A good binder for this site has to satisfy two kinds of chemistry at once. One stretch of the target's helical surface is greasy but studded with lysines and glutamines, so it calls for nonpolar side chains with some charge around them. Nearby, a tighter patch of small and polar residues offers little to grip except its backbone.

The target is an HPt domain-containing protein from an Alphaproteobacteria bacterium. The binder is an 89-residue minibinder. Every structure and every effect described here is computed; none has been measured in an experiment.

Target sequence: MSNGNFTVKQQKMLRKAQRIIDEASLSYGDVLNQHILTLKTSLDKNDIQDAIRICHLINSQAGTFGWHLAGELSGWFKRVLIKQQQESGLNSTVSRLFMDSLNHMVKQDLRAESNAAVTLLRDLETALKSVSGSPDSSPLKR

Starting binder sequence: SSRKFESLEELSLHAIRLFEELSEEDLKKIENNPEGQAELFRDILKKKFKDAPEEVKKEIEDTVDAIEENGGGAYIPVLAKAVLEEKKQ

Predicted structure:
């Protein structure tokens, strides 16, 4: 019996998928930078719906391609943007804090959990509390 | 709560097993839709397995939920692509 309840053919397909992911991961940093630029453009235009869409896209993709921190940060920003859309509209100061953090993450190659990643998220949380006073849940909480 | 999978490898193998039952048309829909993939995948599987035992339907929901929890929205199209390539051989 191959590897529990799974066939050799299924194992082969898994290895194909891993190779596709590994290949795409080599260039995902460039894709991520392009998403961040598009996100900035949407925020500059006050297009909060498009900003939410792009954050969702990064949130859904980035972890798969090895950028777990980007995925988490974008998911957090998405939740903040959804709340802003429901309440007072886009807050440019909050958006700048998130964009600075996303850019810092890419520039410093902060892909997954590390002391630097924890520090970045804590600094962002602190800055958001001082500006908005009503932060949504951080990846660090709970 | 949802079933806990021991590894991403195990989760992926469960998803591949489900994808093997889908038509090439359905797999292409999944491959070509990188946004909102969990809902599309869930709808396709629910339609395919509508007459299955409730235990199987539960497994499908647990698998999809686990993929979403692991930040794997893009992962689903990659799995679909791998299955499609194998079917073409």
């Amino acid at each position: 019996m191959s590897n529990g309840n799974f066939t050799v053919k299924q194992q082969k397909m898994l290895r194909k998928a891993q190779r596709i992911i590994d290949e795409a991961s080599l260039s995902y940093g460039d894709v991520l930078n392009q998403h961040i630029l598009t996100l900035k453009t949407s925020l500059d235009k006050n297009d909060i719906q498009d900003a939410i869409r792009i954050c969702h896209l990064i949130n859904s993709q980035a972890g798969t391609f090895g950028w777990h921190l980007a995925g988490e940060l974008s998911g957090w920003f998405k939740r903040v943007l959804i709340k802003q859309q429901q309440e007072s509209g886009l807050n440019s100061t909050v958006s700048r804090l998130f964009m600075d953090s996303l850019n810092h993450m890419v520039k410093q190659d902060l892909r997954a959990e590390s002391n630097a990643a924890v520090t970045l998220l804590r600094d962002l949380e602190t800055a958001l509390k001082s500006v908005s006073g009503s932060p949504d849940s951080s990846p660090l909480k709970r | 709560s949802s079933r806990k999978f021991e590894s991403l490898e195990e989760l992926s193998l469960h998803a591949i097993r489900l994808f093997e039952e889908l038509s090439e048309e359905d797999l292409k829909k999944i491959e070509n839709n990188p946004e909102g993939q969990a809902e599309l995948f869930r709808d396709i599987l629910k339609k395919k397995f509508k007459d299955a035992p409730e235990e199987v339907k539960k497994e499908i929901e647990d698998t999809v939920d686990a993929i979403e929890e692991n930040g794997g929205g893009a992962y689903i199209p990659v799995l679909a692509k791998a299955v499609l390539e194998e079917k073409k051989q």

In the starting model, binder helix 1 lays L13 and I16 against target Q10, M13 and L14, while R17 reaches N5 and F6. Binder helix 5 sets V78 and A82 along target A17 and its neighbors, with E86 pairing with K12 and K16. Where helix 5 begins, G71, G73 and A74 form hydrogen bonds with target S60 and T64.

## R17->L with A74->Q

Q: In the starting design, R17 on helix 1 hydrogen-bonds to the backbone of target N5 and packs against F6. A74 on helix 5 sits against Q61, T64 and F65 and shares a backbone hydrogen bond with S60. What happens when they become leucine and glutamine?

A: The double mutant ranks far lower, and the starting design stands. The model gives no trustworthy placement for either new side chain, so the contacts cannot explain the drop or divide it between the two mutations.

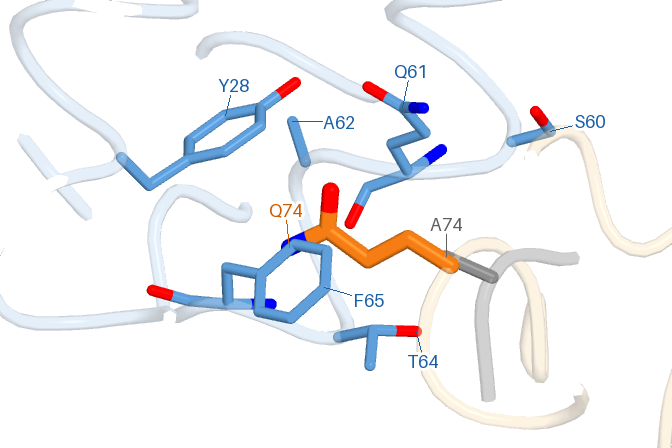
A74->Q, with the variant laid onto the earlier pose, near target S60, Q61, T64 and F65; old side chain gray, new one orange, target residues blue. The close-ups each come from a single predicted structure, whose polar contacts are dashed; a bond that most other predictions lack is treated as absent in the text.

## N70->R with A82->V

Q: N70, on helix 4, has no lasting contact with the target. A82, on helix 5, rests on K16 and A17. What do arginine and valine do in their place?

A: This mutant is predicted to bind better, and both mutations are carried forward. V82 keeps K16 and A17 and adds M13, probably because a larger nonpolar side chain covers more of the greasy surface. R70 still finds no steady partner, and the A74 backbone bond to S60 disappears. The pair was tested together, so the credit stays shared.

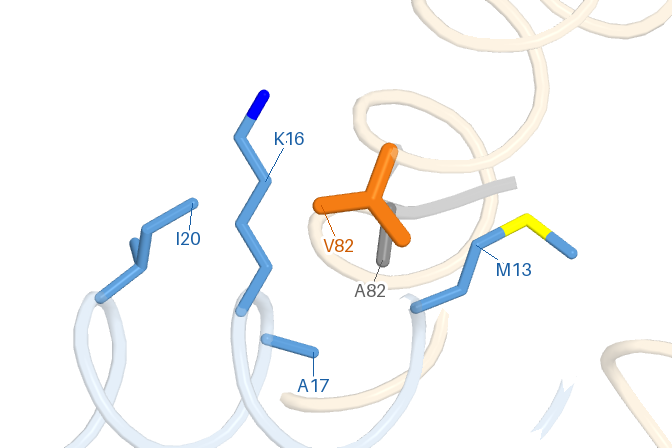
A82->V beside target M13, K16, A17 and I20.

## A74->E

Q: A74 packs on target Q61, T64 and F65. Can a glutamate work there?

A: It is computed to be unfavorable, so alanine stays. E74 still meets Q61 and F65 but loses T64, while R17 picks up M1 some distance away. A bulkier, charged side chain is likely a poor match for a spot that includes the aromatic F65.

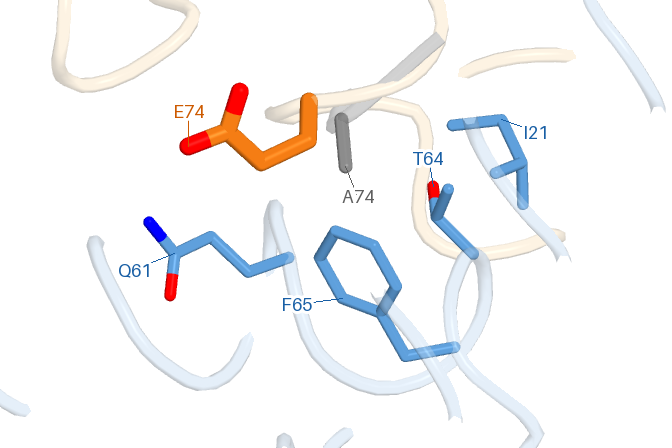
A74->E beside target I21, Q61, T64 and F65.

## I16->R with R17->N

Q: Two neighbors on helix 1 change together. I16 packs on target Q10, M13 and L14; R17 holds the backbone of N5 and leans on F6. How does the complex respond to arginine and asparagine?

A: It is predicted to be strongly destabilized, and the mutant is dropped. R16 loses L14, and N17 trades N5 and F6 for a hydrogen bond to Q10. Nearby, L13 loses Q11, H14 loses F6 and E20 loses its hydrogen bond to Q10. A charge at 16 probably suits M13 and L14 poorly, though the shortened residue 17 may matter as much.

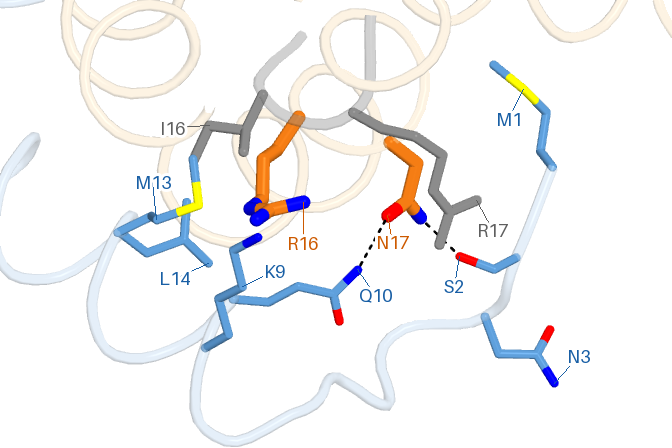
I16->R and R17->N beside target N3, Q10, M13 and L14.

## E10->R with I16->L

Q: E10 on helix 1 only grazes target F6, while I16 covers Q10, M13 and L14. What if they become arginine and leucine?

A: The mutant performs about the same in silico, and the best design so far is kept. R10 gains a hydrogen bond to N3, and L16 holds M13 and L14 but not Q10. Y75 gains a hydrogen bond to Q18 as V83 loses M13. Leucine and isoleucine are alike in size and polarity, which may be why little changes.

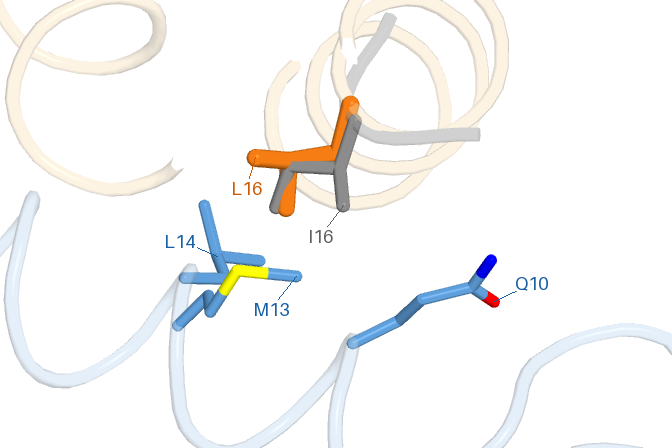
I16->L beside target Q10, M13 and L14.

## G71->S with V82->Y

Q: G71, in the loop before helix 5, hydrogen-bonds to T64 through its backbone. V82 packs on M13, K16 and A17. How do serine and tyrosine fare?

A: Predicted affinity is far lower, and neither mutation is kept. The model settles on no reliable pose for either residue. Tyrosine is much bulkier than valine and could crowd the helix, but the serine may be equally responsible.

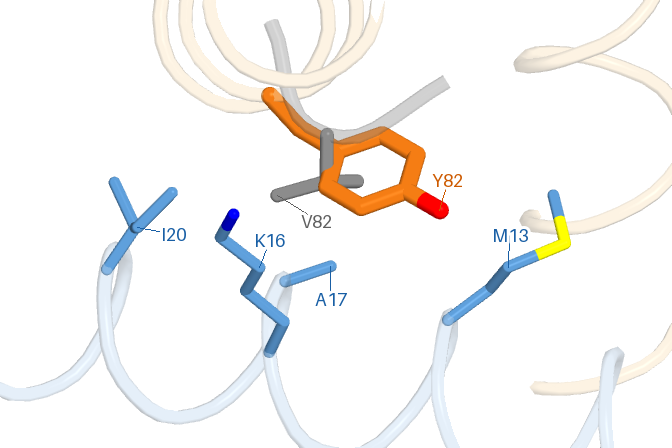
V82->Y beside target M13, K16, A17 and I20.

## S12->G with G36->D

Q: S12 on helix 1 lightly touches target L14, and G36, in a loop, lightly touches Q61. What follows from glycine at 12 and aspartate at 36?

A: The mutant outperforms its parent in silico, and both mutations are carried forward. Direct contacts stay slight: G12 is still near L14, and D36 now sits near H56. The larger change is elsewhere, where G71 gains a backbone bond with G63, and G72 and G73 gain backbone bonds to T64, though K81 loses I20. Those added bonds may explain the gain, but how the mutations bring them about is unclear.

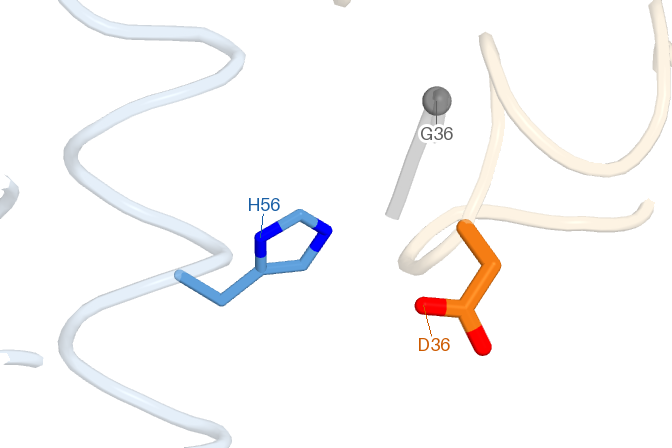
G36->D near target H56, with the old binder laid onto the new pose.

## E10->D with E20->I

Q: E10 brushes F6. E20, also on helix 1, hydrogen-bonds to target Q10 and packs on Q10 and M13. Do aspartate and isoleucine change the picture?

A: Barely: the ranking is about level, and the best design so far stays. D10 still brushes F6. I20 keeps its packing but gives up the hydrogen bond, while R3 gains one to S2. The nonpolar side chain may suit M13 well enough to offset the lost polar contact.

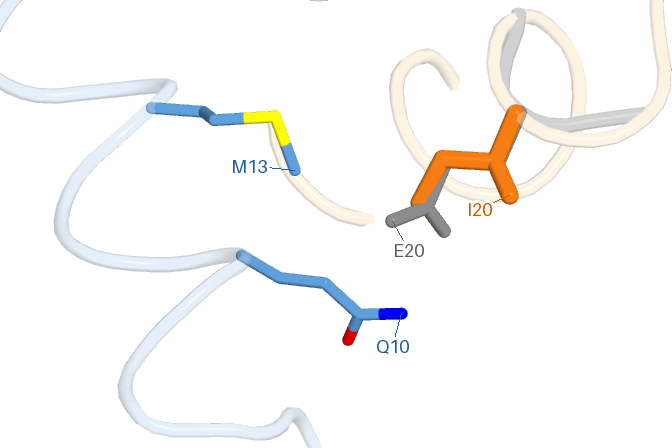
E20->I beside target Q10 and M13.

## Q37->E with A74->W

Q: Q37 on helix 3 lightly touches L57, S60 and Q61. A74 packs on Q61, T64 and F65, and its backbone bonds to T64. Would glutamate and tryptophan be an improvement?

A: The mutant ranks far lower and is set aside. W74 keeps the backbone bond but moves its packing to L14, A17, Q18 and I21; E37 touches only S60. G73 loses its bond with S60, and Y75 trades Q18 for Q61 and F65. Tryptophan's bulk probably disturbs its neighbors, though E37 could contribute.

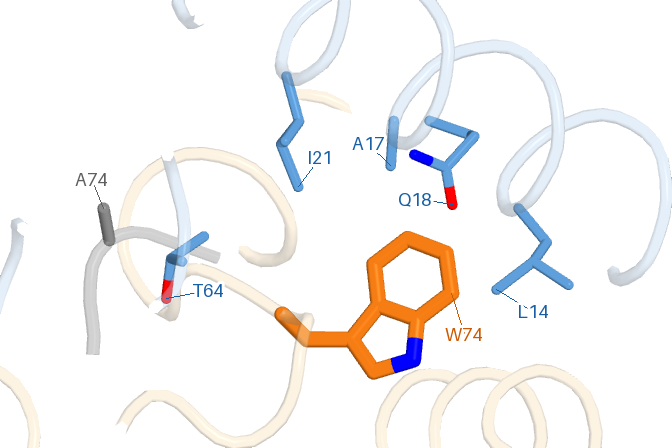
A74->W beside target L14, A17, Q18, I21 and T64, with the old binder laid onto the new pose.

## R70->A

Q: R70 only skims target G63 and H68. Does trimming it to alanine matter?

A: It is predicted to destabilize the complex, so arginine remains. A70 has no steady contact, and the backbone bonds from G71 to G63 and from G72 and G73 to T64 vanish. A long polar side chain here may help this segment stay in place.

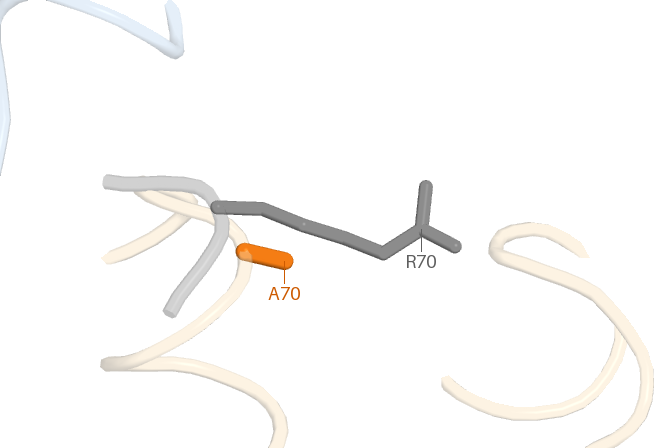
R70->A on binder helix 4, where no target residue is close enough to be drawn.

## E35->D with D36->R

Q: In the loop, E35 forms a salt bridge with target R53, and D36 lies near H56. What do aspartate and arginine do instead?

A: They are computed to be strongly unfavorable, and the mutant is discarded. D35 only grazes L57, R36 finds no steady contact, and backbone bonds from G71 to G63 and G72 to T64 are lost. The shorter acid apparently cannot keep the salt bridge, but the charge reversal at 36 may also hurt.

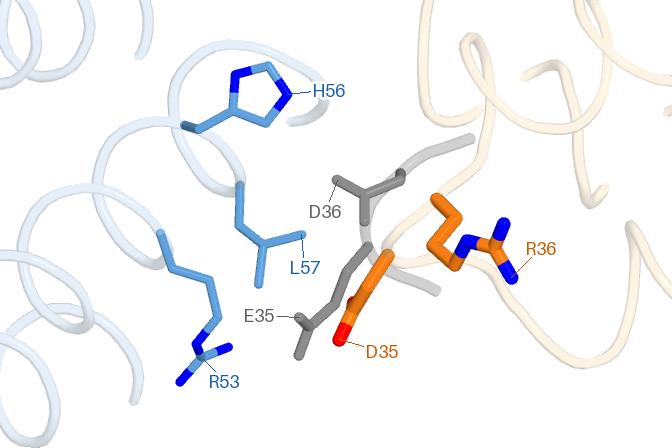
E35->D and D36->R near target R53, H56 and L57.

## L8->E

Q: L8, on helix 1, has no steady contact with the target. Is it free to become glutamate?

A: The mutant ranks lower, and leucine stays. E8 makes no steady contact either. R70 gains a backbone bond to T64, but G71 loses bonds with G63 and T64, and G72 loses its own to T64. The contacts do not show how a change at position 8 leads to this.

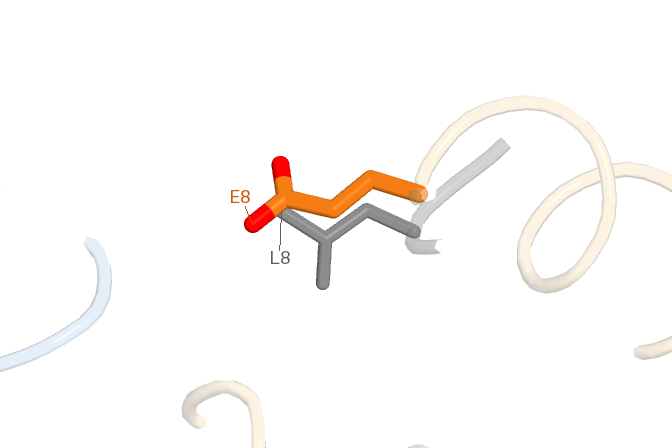
L8->E on binder helix 1, with no target residue close enough to be drawn.

## P34->W with V82->D

Q: P34, in the loop, skims L57 and Q61. V82 packs on M13, K16 and A17. Can tryptophan and an acid facing the lysine do better?

A: The mutant underperforms in silico and is not adopted. D82 does form a salt bridge with K16 and a hydrogen bond to the backbone of A17, and Q37 gains one to S60. However, E20 loses M13 and V78 loses I21, while W34 still only skims its neighbors. The new polar contacts may not repay the lost nonpolar cover.

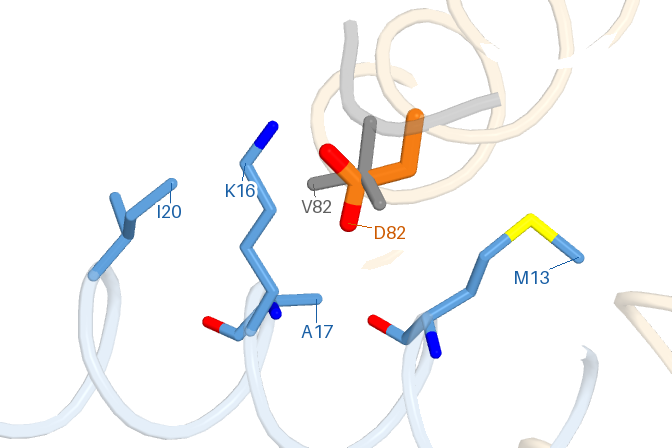
V82->D beside target M13, K16, A17 and I20.

## G72->I

Q: G72, at the start of helix 5, gives target T64 a backbone hydrogen bond. What does an isoleucine side chain add?

A: It is predicted to stabilize the complex, and the mutation is carried forward. I72 keeps the backbone bond and now packs on T64. P34 and Q37 gain hydrogen bonds to Q61, while G71 and G73 each lose one to T64. The added nonpolar contact is a likely reason.

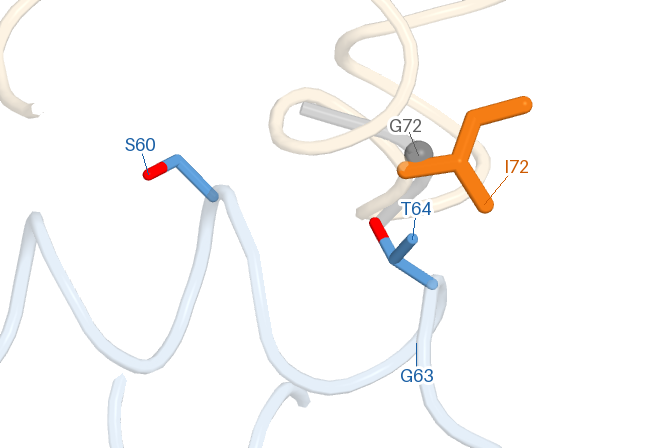
G72->I beside target S60, G63 and T64.

## I72->R

Q: I72 packs on T64 and bonds to it through its backbone. Does a long, charged side chain serve as well?

A: No, predicted affinity is lower, and isoleucine stays. R72 only skims S60, G63, T64 and H68, and Q37 loses its contacts with Q61. Arginine probably gives up the compact nonpolar packing without gaining a firm partner.

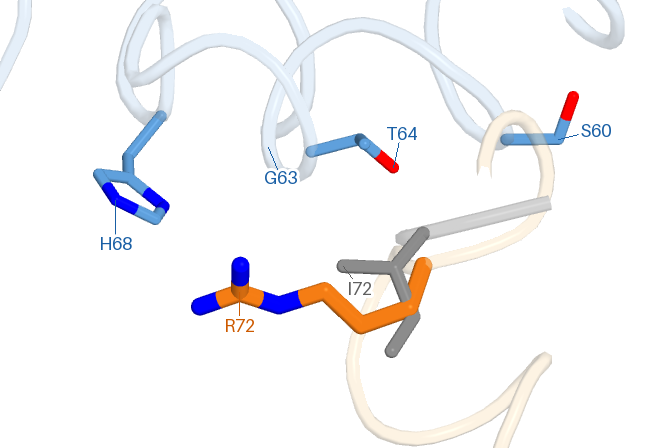
I72->R beside target S60, G63, T64 and H68.

## I16->L with R70->Q

Q: I16 packs on Q10, M13 and L14, and R70 skims G63 and H68. How do leucine and glutamine compare?

A: The two designs rank about level, so the best design so far is unchanged. Both new residues keep the old contacts, and I72 also reaches G63. Each swap preserves the general character of the side chain, which fits the small effect.

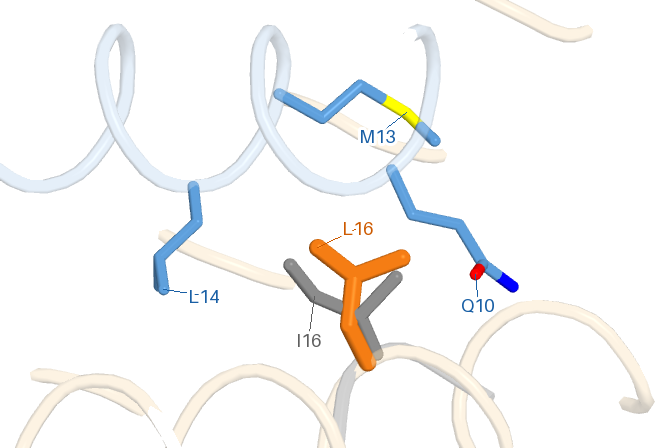
I16->L beside target Q10, M13 and L14.

## The design that emerges

The overall best carries N70->R, A82->V, S12->G, G36->D and G72->I, and it is predicted to rank far above the starting design.

Final binder sequence: SSRKFESLEELGLHAIRLFEELSEEDLKKIENNPEDQAELFRDILKKKFKDAPEEVKKEIEDTVDAIEERGIGAYIPVLAKVVLEEKKQ

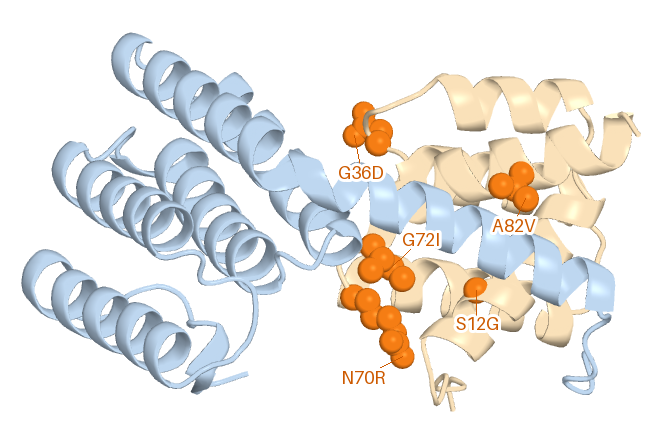
The whole final complex, target pale blue and binder pale orange, with the side chains that differ from the start as orange spheres.

## What this target wants from a binder

The predictions favor a nonpolar, medium-sized side chain at binder position 16, against target M13 and L14; isoleucine and leucine look interchangeable. Position 82 seems to want valine: the mutants with tyrosine or aspartate there rank lower, although each carried a second mutation. Position 74 favors small alanine. Glutamate alone is unfavorable there, and the mutants with glutamine or tryptophan also fare badly.

Around T64, the backbone bonds from positions 71 to 74 are worth protecting, and isoleucine at 72 is preferred over glycine or arginine. Position 70 favors a long polar side chain over alanine, even with little direct contact. At 35, glutamate's salt bridge with R53 looks worth keeping, as does R17's place beside F6, though both were tested only in pairs. E85 and E86 pair with K16 and K9 in the final model, a sensible match of charges that no mutant tested.

What to avoid, then, is bulk at 74, charge at 72, and the assumption that a residue far from the target, such as L8, is free to change.